The binder covers a surface of an HTH arsR-type domain-containing protein formed mainly by helices, with neighbouring strands and loops along its edge. The binder itself is a helical minibinder of 71 residues.

Target sequence: MPDPSPEQPLYEIKANLFKALAHPARIRVLEILSTNGEPTAVSELLTATELEPTLLSQHLGVLKRHHVVTGNRTGNAVFYELAHPKISDLLVIARTFLIDTLGAQREQFDAISSLPPVTPR

Starting binder sequence: SVEEALDLLLAVTDVSDPAEARAKIREFSPEERELLEEHLEEVLEDGEDPDDPDINEHFRFILRAVREVRQ

Here is the predicted structure of the unmutated complex.
């Protein structure tokens, strides 16, 4: 039996959001939805992710339960989209952070690999 | 179809109260309930997602609700 919900602290809500995002398949789904910028059919998600249908159901279930995506039926198809455009912004921030971090690592590696010539003395 | 099953599953995914779950499931046709049941059995057969251990328990909760409505 679920308890009545007390007001949950924001840091717990944020942690749950990040748990919902913390799987490569779910990131891939969100990237597809973000790139399309419009509702995307389940059949397109299956093709683009190459996931087995039962696994896609699990991942979409997690994303839906945490309010990251919404699903709507139109005719015989179900279409999914990001629940809010801020989800796309979050993905961009994560990508930018990783690019900056990998760039710093590459510069550090390049500096070590490019040792200055021994100066005669 | 998998798409229909997923739509039915997602209509009840955010429900945590058993009576509410059964009420929503009763709104489905008998054929839709059977489709949802089969799909949930397949999903649960694939095993637990180690990154979200609660999702399979939630799917078991929904499956139990579907079976209770069928009775």
């Amino acid at each position: 039996m679920p308890d009545p919900s007390p007001e949950q602290p924001l840091y717990e809500i944020k942690a749950n959001l990040f748990k919902a995002l913390a799987h490569p398949a779910r990131i891939r789904v969100l990237e597809i939805l973000s790139t399309n910028g419009e509702p995307t059919a389940v059949s397109e998600l299956l093709t683009a992710t190459e996931l087995e249908p039962t696994l896609l159901s699990q991942h979409l279930g997690v994303l839906k339960r945490h309010h990251v995506v919404t699903g709507n039926r139109t005719g015989n198809a179900v279409f999914y989209e990001l629940a809010h455009p801020k989800i796309s912004d979050l993905l961009v921030i994560a990508r930018t952070f990783l690019i900056d971090t990998l760039g710093a690592q590459r510069e550090q590696f390049d500096a070590i690999s490019s040792l200055p010539p021994v100066t005669p003395r | 179809s998998v798409e229909e099953a997923l739509d039915l599953l997602l209509a009840v995914t955010d429900v945590s109260d058993p009576a509410e779950a059964r009420a929503k499931i009763r709104e489905f046709s008998p054929e839709e309930r059977e489709l949802l049941e089969e799909h949930l059995e397949e999903v649960l057969e694939d095993g637990e997602d180690p990154d979200d251990p609660d999702i399979n328990e939630h799917f078991r909760f929904i499956l139990r609700a579907v079976r209770e409505v069928r009775q």

At the start, the binder's first helix lies against target Val42, Pro53, Ser57, Lys64 and Arg65, and reaches the strand residues Arg73, Val78 and Tyr80. Its third and fourth helices and the loop between them cover the target helix bearing Thr54, Ser57, Gln58, Val62 and Arg65. All structures and binding effects here are model predictions, and experiments might show otherwise. Each step is compared with the working design, the best one so far.

The first step, Glu3Leu/Asp7Asn, is predicted to be beneficial, and the pair enters the working design. Binder residue 3 moves its contact from target Val42 to Ser43. Binder Asp7 gives up a salt bridge with target Arg73, while Asn7 hydrogen-bonds to the backbone of target Asn76 and Val78 and rests against Ala77 and Val78. An amide can donate hydrogen bonds as a carboxylate cannot, which may suit this exposed backbone, although neither substitution is tested alone.

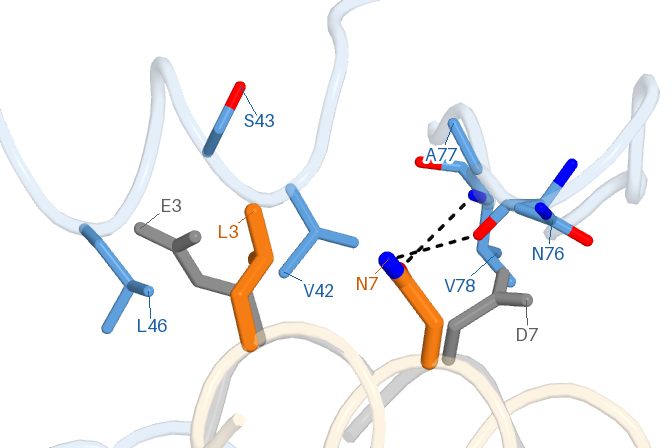
Glu3Leu/Asp7Asn near target Ser43, Asn76 and Val78, with the old binder laid onto the new pose, old side chains in gray, new ones in orange and target residues in blue. Only one of the repeated predictions is pictured each time, with dashes for its possible hydrogen bonds; only those that persist from model to model count as bonds in the text.

Val2Ala/Leu6Asp is predicted to be deleterious and is dropped. In the working design, binder Val2 touches target Pro53, and binder Leu6 sits among target Val42, Leu46 and Pro53. The variant has no reliable modelled placement. A charge in this nonpolar patch is a plausible cause, though the shortening of residue 2 may contribute.

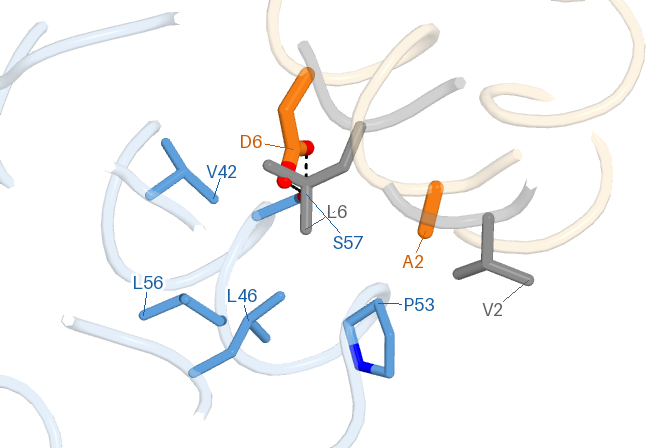
Val2Ala/Leu6Asp beside target Val42, Leu46 and Pro53.

Ile55Val, in the binder's fourth helix, is predicted to be deleterious, so isoleucine stays. Ile55 lies against target Gly61, Val62 and Arg65, whereas valine, one carbon smaller, reaches only Gly61 and Val62. The lost reach probably matters more than the contacts that the first helix picks up with target Ser57 and Arg73.

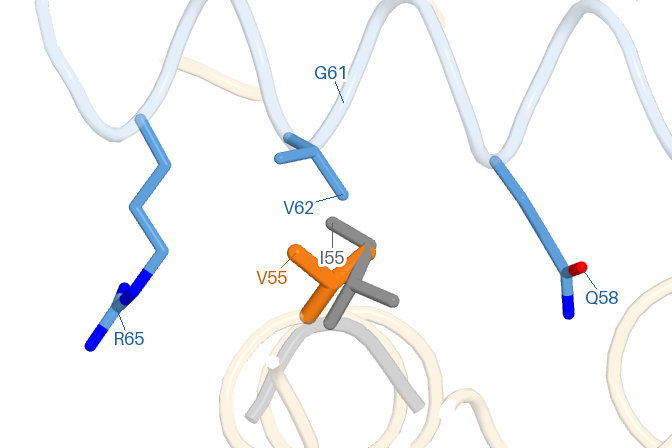
Ile55Val beside target Gly61, Val62 and Arg65.

A strongly deleterious effect is predicted for Asn7Gln/His39Asn, which is discarded. Binder Asn7 had bonded to the target backbone at Asn76 and Val78, while binder His39, in the third helix, had lain over target Pro53 and Thr54 and hydrogen-bonded to Ser57. The variant cannot be placed with confidence. Both replacements can still form hydrogen bonds, so side-chain length and shape may matter at one or both sites.

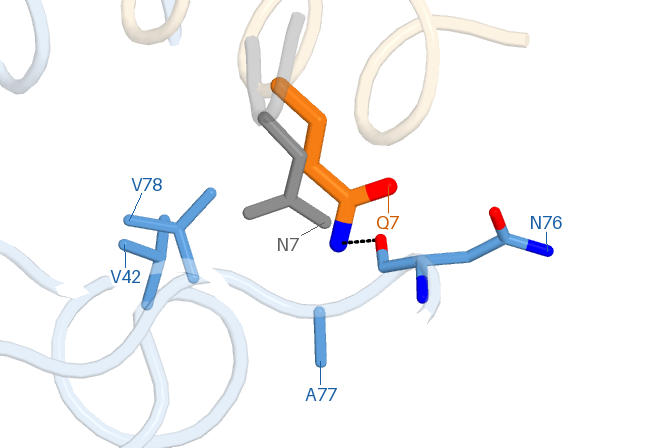
Asn7Gln beside target Asn76, Ala77 and Val78.

In the loop after the third helix, Glu48Asp is predicted to be neutral and is not kept. The shorter side chain leaves target Leu55, the residue's backbone hydrogen-bonds to target Gln58, and binder Asp51 loses a salt bridge with target Arg26. Neither acidic side chain appears to have an advantage here.

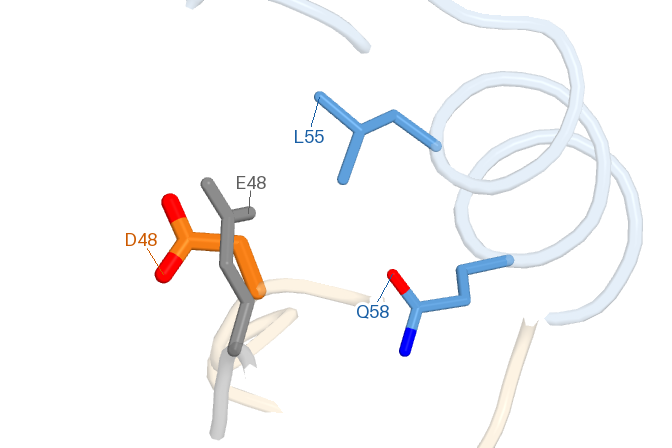
Glu48Asp beside target Leu55 and Gln58.

Asp52Ala/Phe59Val is predicted to be deleterious and is set aside. Binder Asp52 had touched target Val62 and hydrogen-bonded to His66, but alanine only grazes target His23. At binder position 59, valine keeps the contact with target Gln58 and loses Ser57. The binder also shifts, and its Asn7 parts from target Ala77 and Val78, suggesting that trimming these side chains disturbs the fit well beyond them.

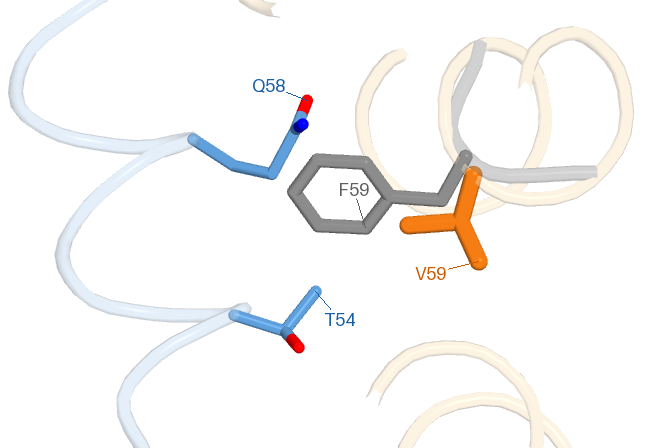
Phe59Val beside target Thr54 and Gln58, with the old binder laid onto the new pose.

Leu10Met is predicted to be neutral, and leucine remains. Both binder side chains contact target Leu60, Val78 and Tyr80. Methionine exchanges target Val42 for Ser57 and lacks the backbone hydrogen bond to target Lys64. One flexible nonpolar residue seems to serve about as well as the other.

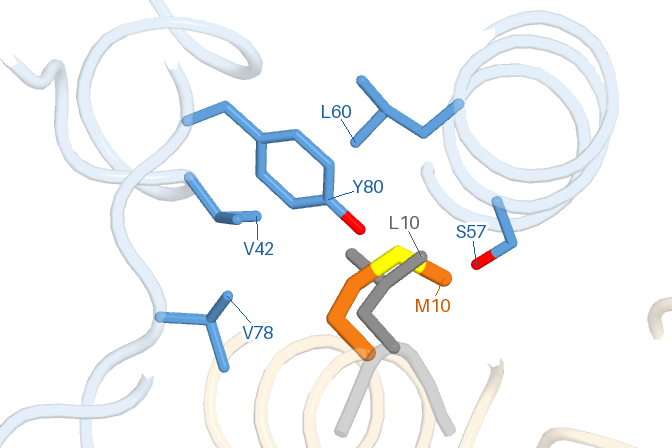
Leu10Met among target Val42, Ser57, Leu60, Val78 and Tyr80.

Phe59Met is predicted to be deleterious and is not adopted. The ring of binder Phe59 lies against target Ser57 and Gln58, and with methionine the model finds no dependable binding position. Because this substitution is made alone, it suggests that nonpolar character is not enough here. The rigid, flat ring may support the interface, the binder's own fold or both.

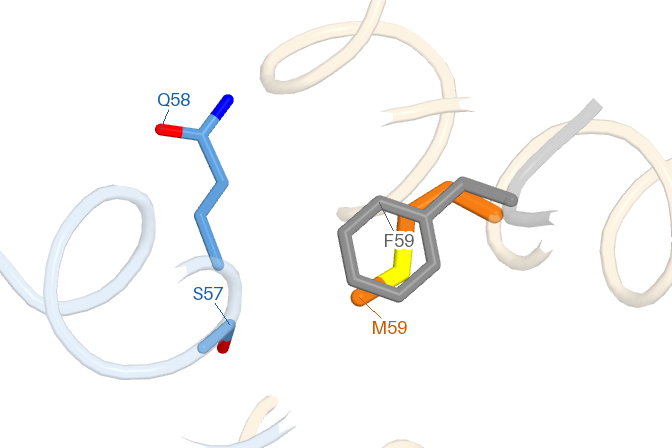
Phe59Met beside target Ser57 and Gln58.

The prediction for Leu3Gln/Asp51Leu is deleterious, and the working design stands. Binder Gln3 touches target Val42 and hydrogen-bonds to Ser43, which leucine had simply rested against. Binder Leu51 replaces a salt bridge to target Arg26 with packing against His23, Gln58 and His59. Meanwhile, binder Leu6 loses target Leu46 and Pro53, and binder Asn7 loses its bond to the target's Asn76 backbone. The new contacts apparently fail to repay these losses.

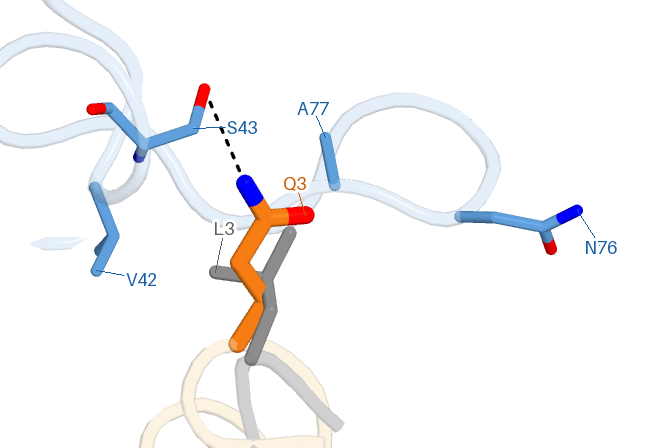
Leu3Gln beside target Val42 and Ser43, with the old binder laid onto the new pose.

Leu6Met is predicted to be beneficial and joins the working design. Binder Met6 retains the contacts with target Val42, Leu46 and Pro53 and also reaches target Leu56. Its longer, unbranched side chain probably fills this nonpolar patch more completely, a reading consistent with the earlier result for the pair containing aspartate.

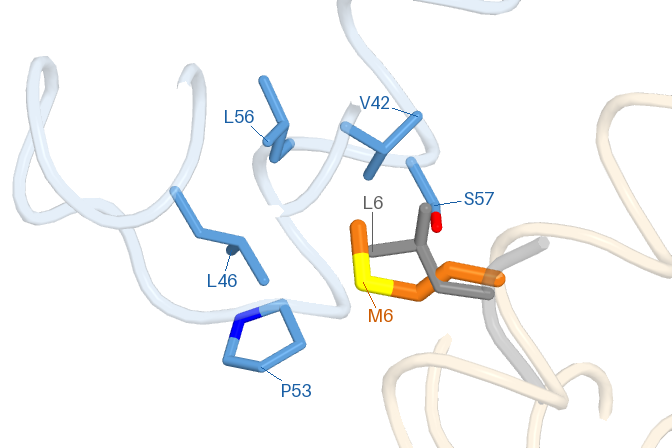
Leu6Met among target Val42, Leu46, Pro53 and Leu56.

Phe28Trp is predicted to be neutral and is left out. Either ring on this binder loop only brushes target Arg73, so the added bulk has little to engage. New contacts elsewhere, from binder Thr13 to target Arg65 and from the backbone of binder Pro50 to target Arg26, bring no net gain.

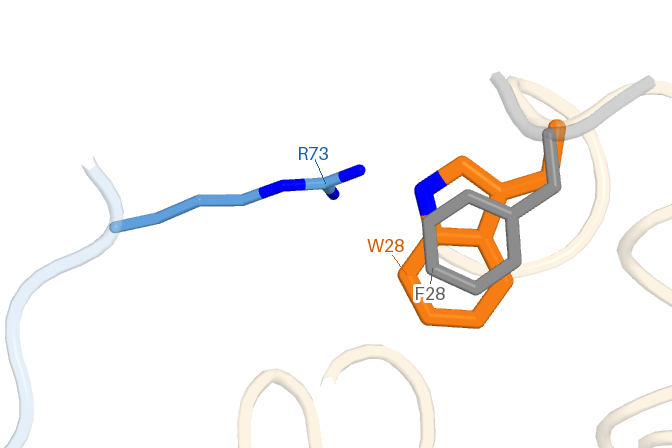
Phe28Trp near target Arg73.

For Leu8Asn/Leu10Phe, the predicted effect is neutral, and neither substitution is retained. Binder Asn8 hydrogen-bonds to target Arg73, which leucine had scarcely reached. Binder Phe10 keeps target Leu60, Tyr80 and the backbone bond to Lys64, and trades Val78 for Ser57 and Gly61. A ring can evidently be accommodated, though opposing effects of the two substitutions could cancel.

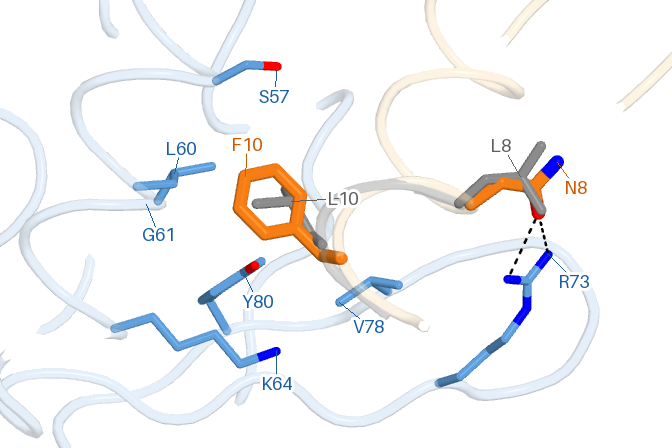
Leu8Asn/Leu10Phe near target Ser57, Leu60, Gly61, Arg73 and Tyr80.

Glu48His is predicted to be beneficial and is carried forward. Binder His48 maintains the contact with target Leu55 and hydrogen-bonds to target Thr54, in place of a backbone bond to Gln58 seen with glutamate in this comparison. The backbone of binder Pro50 also bonds to target Arg26. Since aspartate made no difference, the gain may come from a ring that can both pack and hydrogen-bond, or from removing negative charge near target Glu52.

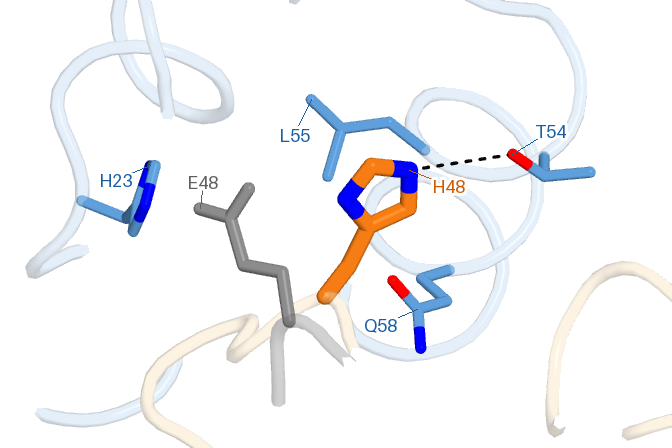
Glu48His beside target Thr54, Leu55 and Gln58.

Leu10Trp/Asp51Lys is predicted to be deleterious and is rejected. Binder Trp10 spreads beyond target Leu60 and Tyr80 onto Lys64, Val69, Thr70, Gly71 and Val78, so a broader footprint does not ensure a better outcome. Binder residue 51 stays at the fringe of target Ala22, His23 and Arg26, with lysine also approaching target Lys19. Crowding by tryptophan or repulsion between positive charges could be responsible, and the contacts do not settle which.

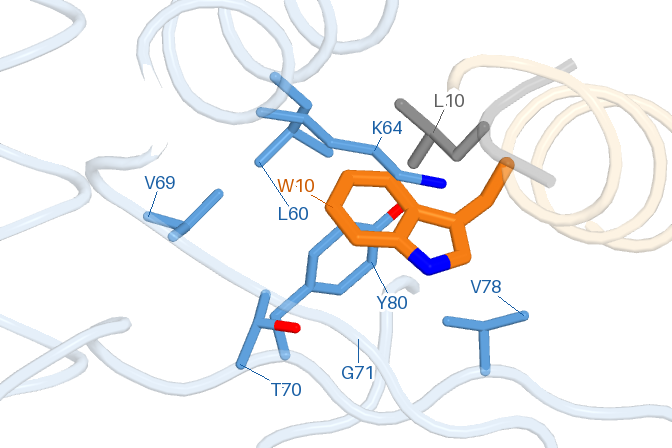
Leu10Trp among target Leu60, Lys64, Val69, Thr70, Gly71, Val78 and Tyr80.

Leu10Val/Glu42Pro is predicted to be beneficial, and both substitutions pass into the working design. Binder Val10 leaves target Leu60, Lys64 and Tyr80 and settles against Arg73 and Val78. Binder Pro42 rests on target Thr54, which glutamate had hardly touched. Binder Asn7 gains a hydrogen bond to target Arg73, and the backbone of binder His39 gains one to target Thr54. The compact side chains may permit a closer fit at both sites, but their separate contributions are unknown.

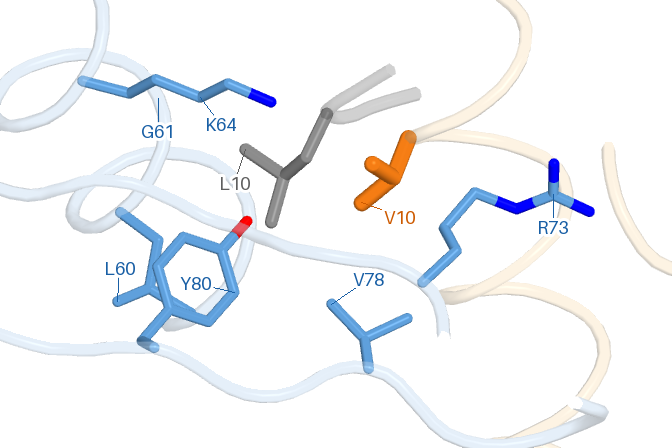
Leu10Val near target Leu60, Lys64, Arg73, Val78 and Tyr80.

Val10Leu/Asp54Tyr is predicted to be strongly deleterious and is abandoned. It replaces the binder valine lying against target Arg73 and Val78 and removes the salt bridge between binder Asp54 and target Arg65. No trustworthy arrangement of the complex emerges. Leucine was acceptable at position 10 in earlier designs, which casts suspicion on the tyrosine, although leucine may fit less well now that Pro42 is present.

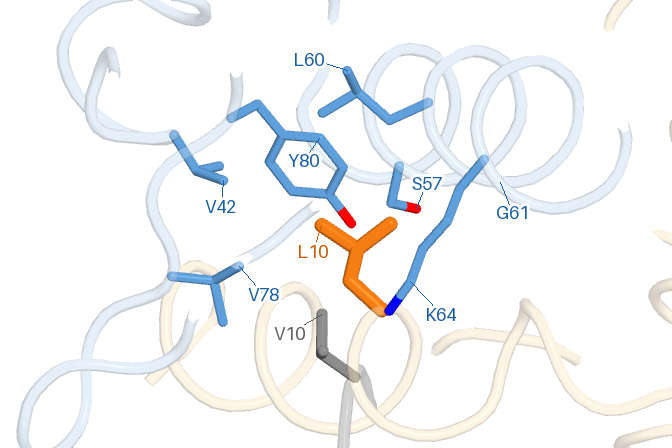
Val10Leu near target Leu60, Lys64, Val78 and Tyr80.

With Thr13Ile/Phe28Tyr, the effect is predicted to be neutral, and the working design is unchanged. Neither original binder residue holds a consistent contact with the target at this stage. Ile13 just skims target Lys64 and Tyr28 remains unengaged, which probably explains the lack of effect.

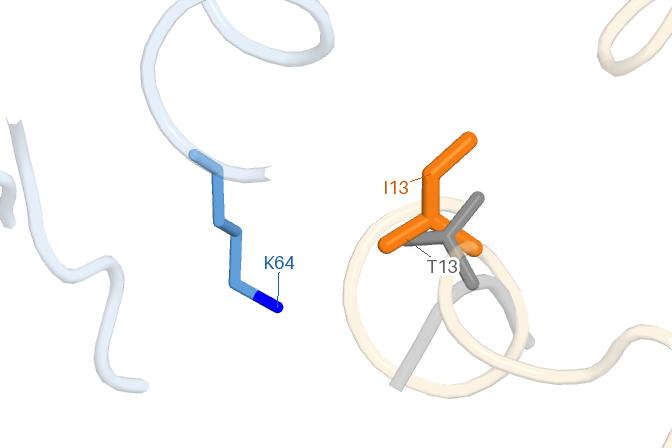
Thr13Ile near target Lys64.

His39Phe/Pro42Lys is predicted to be deleterious and is not taken up. Binder Phe39 still covers target Pro53 and Thr54, but its ring cannot hydrogen-bond to Ser57, and the backbone bond to Thr54 also disappears. Binder Lys42 touches target Thr54 as proline did, while binder His48 loses a hydrogen bond to target Glu52. The loss of these polar links is a likely cost, though it cannot be assigned to one substitution.

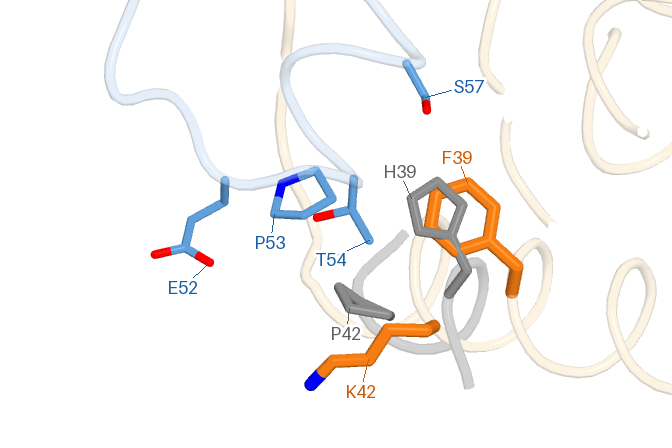
His39Phe/Pro42Lys beside target Glu52, Pro53, Thr54 and Ser57.

Pro50Lys/Phe59Leu is predicted to be strongly deleterious and is discarded. Binder Pro50 had lain against target Gln58 with its backbone bonded to Arg26, and binder Phe59 had covered target Ser57 and Gln58. The variant's position on the target is uncertain. The result agrees with the other replacements of Phe59, but lysine could also loosen the loop and bring positive charge toward target Arg26.

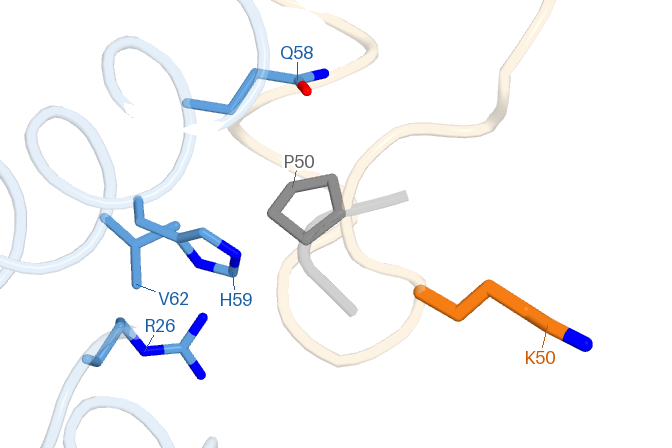
Pro50Lys near target Arg26, Gln58, His59 and Val62, with the variant laid onto the earlier design's pose.

The best design overall carries Glu3Leu/Leu6Met/Asp7Asn/Leu10Val/Glu42Pro/Glu48His. It is predicted to be a large improvement on the starting binder, and its interface is modelled with confidence.

Final binder sequence: SVLEAMNLLVAVTDVSDPAEARAKIREFSPEERELLEEHLEPVLEDGHDPDDPDINEHFRFILRAVREVRQ

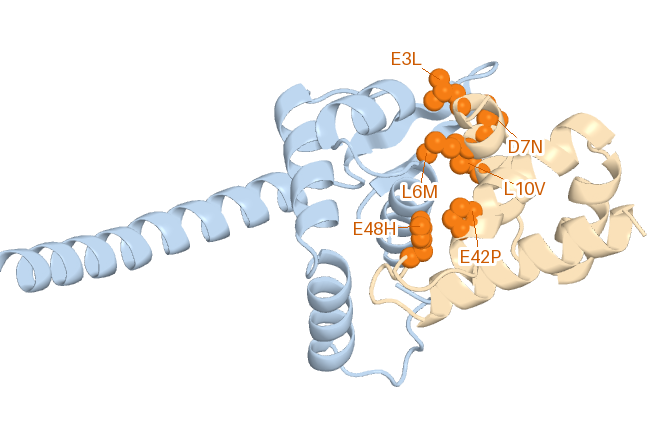
The whole final complex, with the target in pale blue, the binder in pale orange and the side chains that differ from the start as orange spheres.

Along the binder's first helix, the predictions favor a long, flexible nonpolar residue at position 6, where methionine fills the patch of target Val42, Leu46 and Leu56. They also favor asparagine at 7, bonding to target Arg73 and the Asn76 backbone, leucine at 3 against target Ser43, and a compact valine at 10 against target Arg73 and Val78, although these three gains all come in paired substitutions.

Across the target helix from Pro53 to Arg65, the predictions favor histidines at binder positions 39 and 48, whose rings combine packing with hydrogen bonds, to target Ser57 and Glu52 respectively in the final model. Single substitutions support His48, as well as isoleucine at 55 over target Gly61 and Val62 and phenylalanine at 59 over target Ser57 and Gln58. Paired substitutions suggest keeping Pro42 against target Thr54, Pro50 near target Arg26 and Gln58, Asp52 beside target Val62, and Asp54 opposite target Arg65.

The clearest changes to avoid are shortening binder Ile55 and removing the ring of binder Phe59. Less certainly, the predictions disfavor a charge at binder position 6, glutamine at 7, tryptophan at 10, leucine or lysine at 51, and any replacement tried for His39. The substitutions tried at peripheral positions 8, 13 and 28 offer no predicted gain.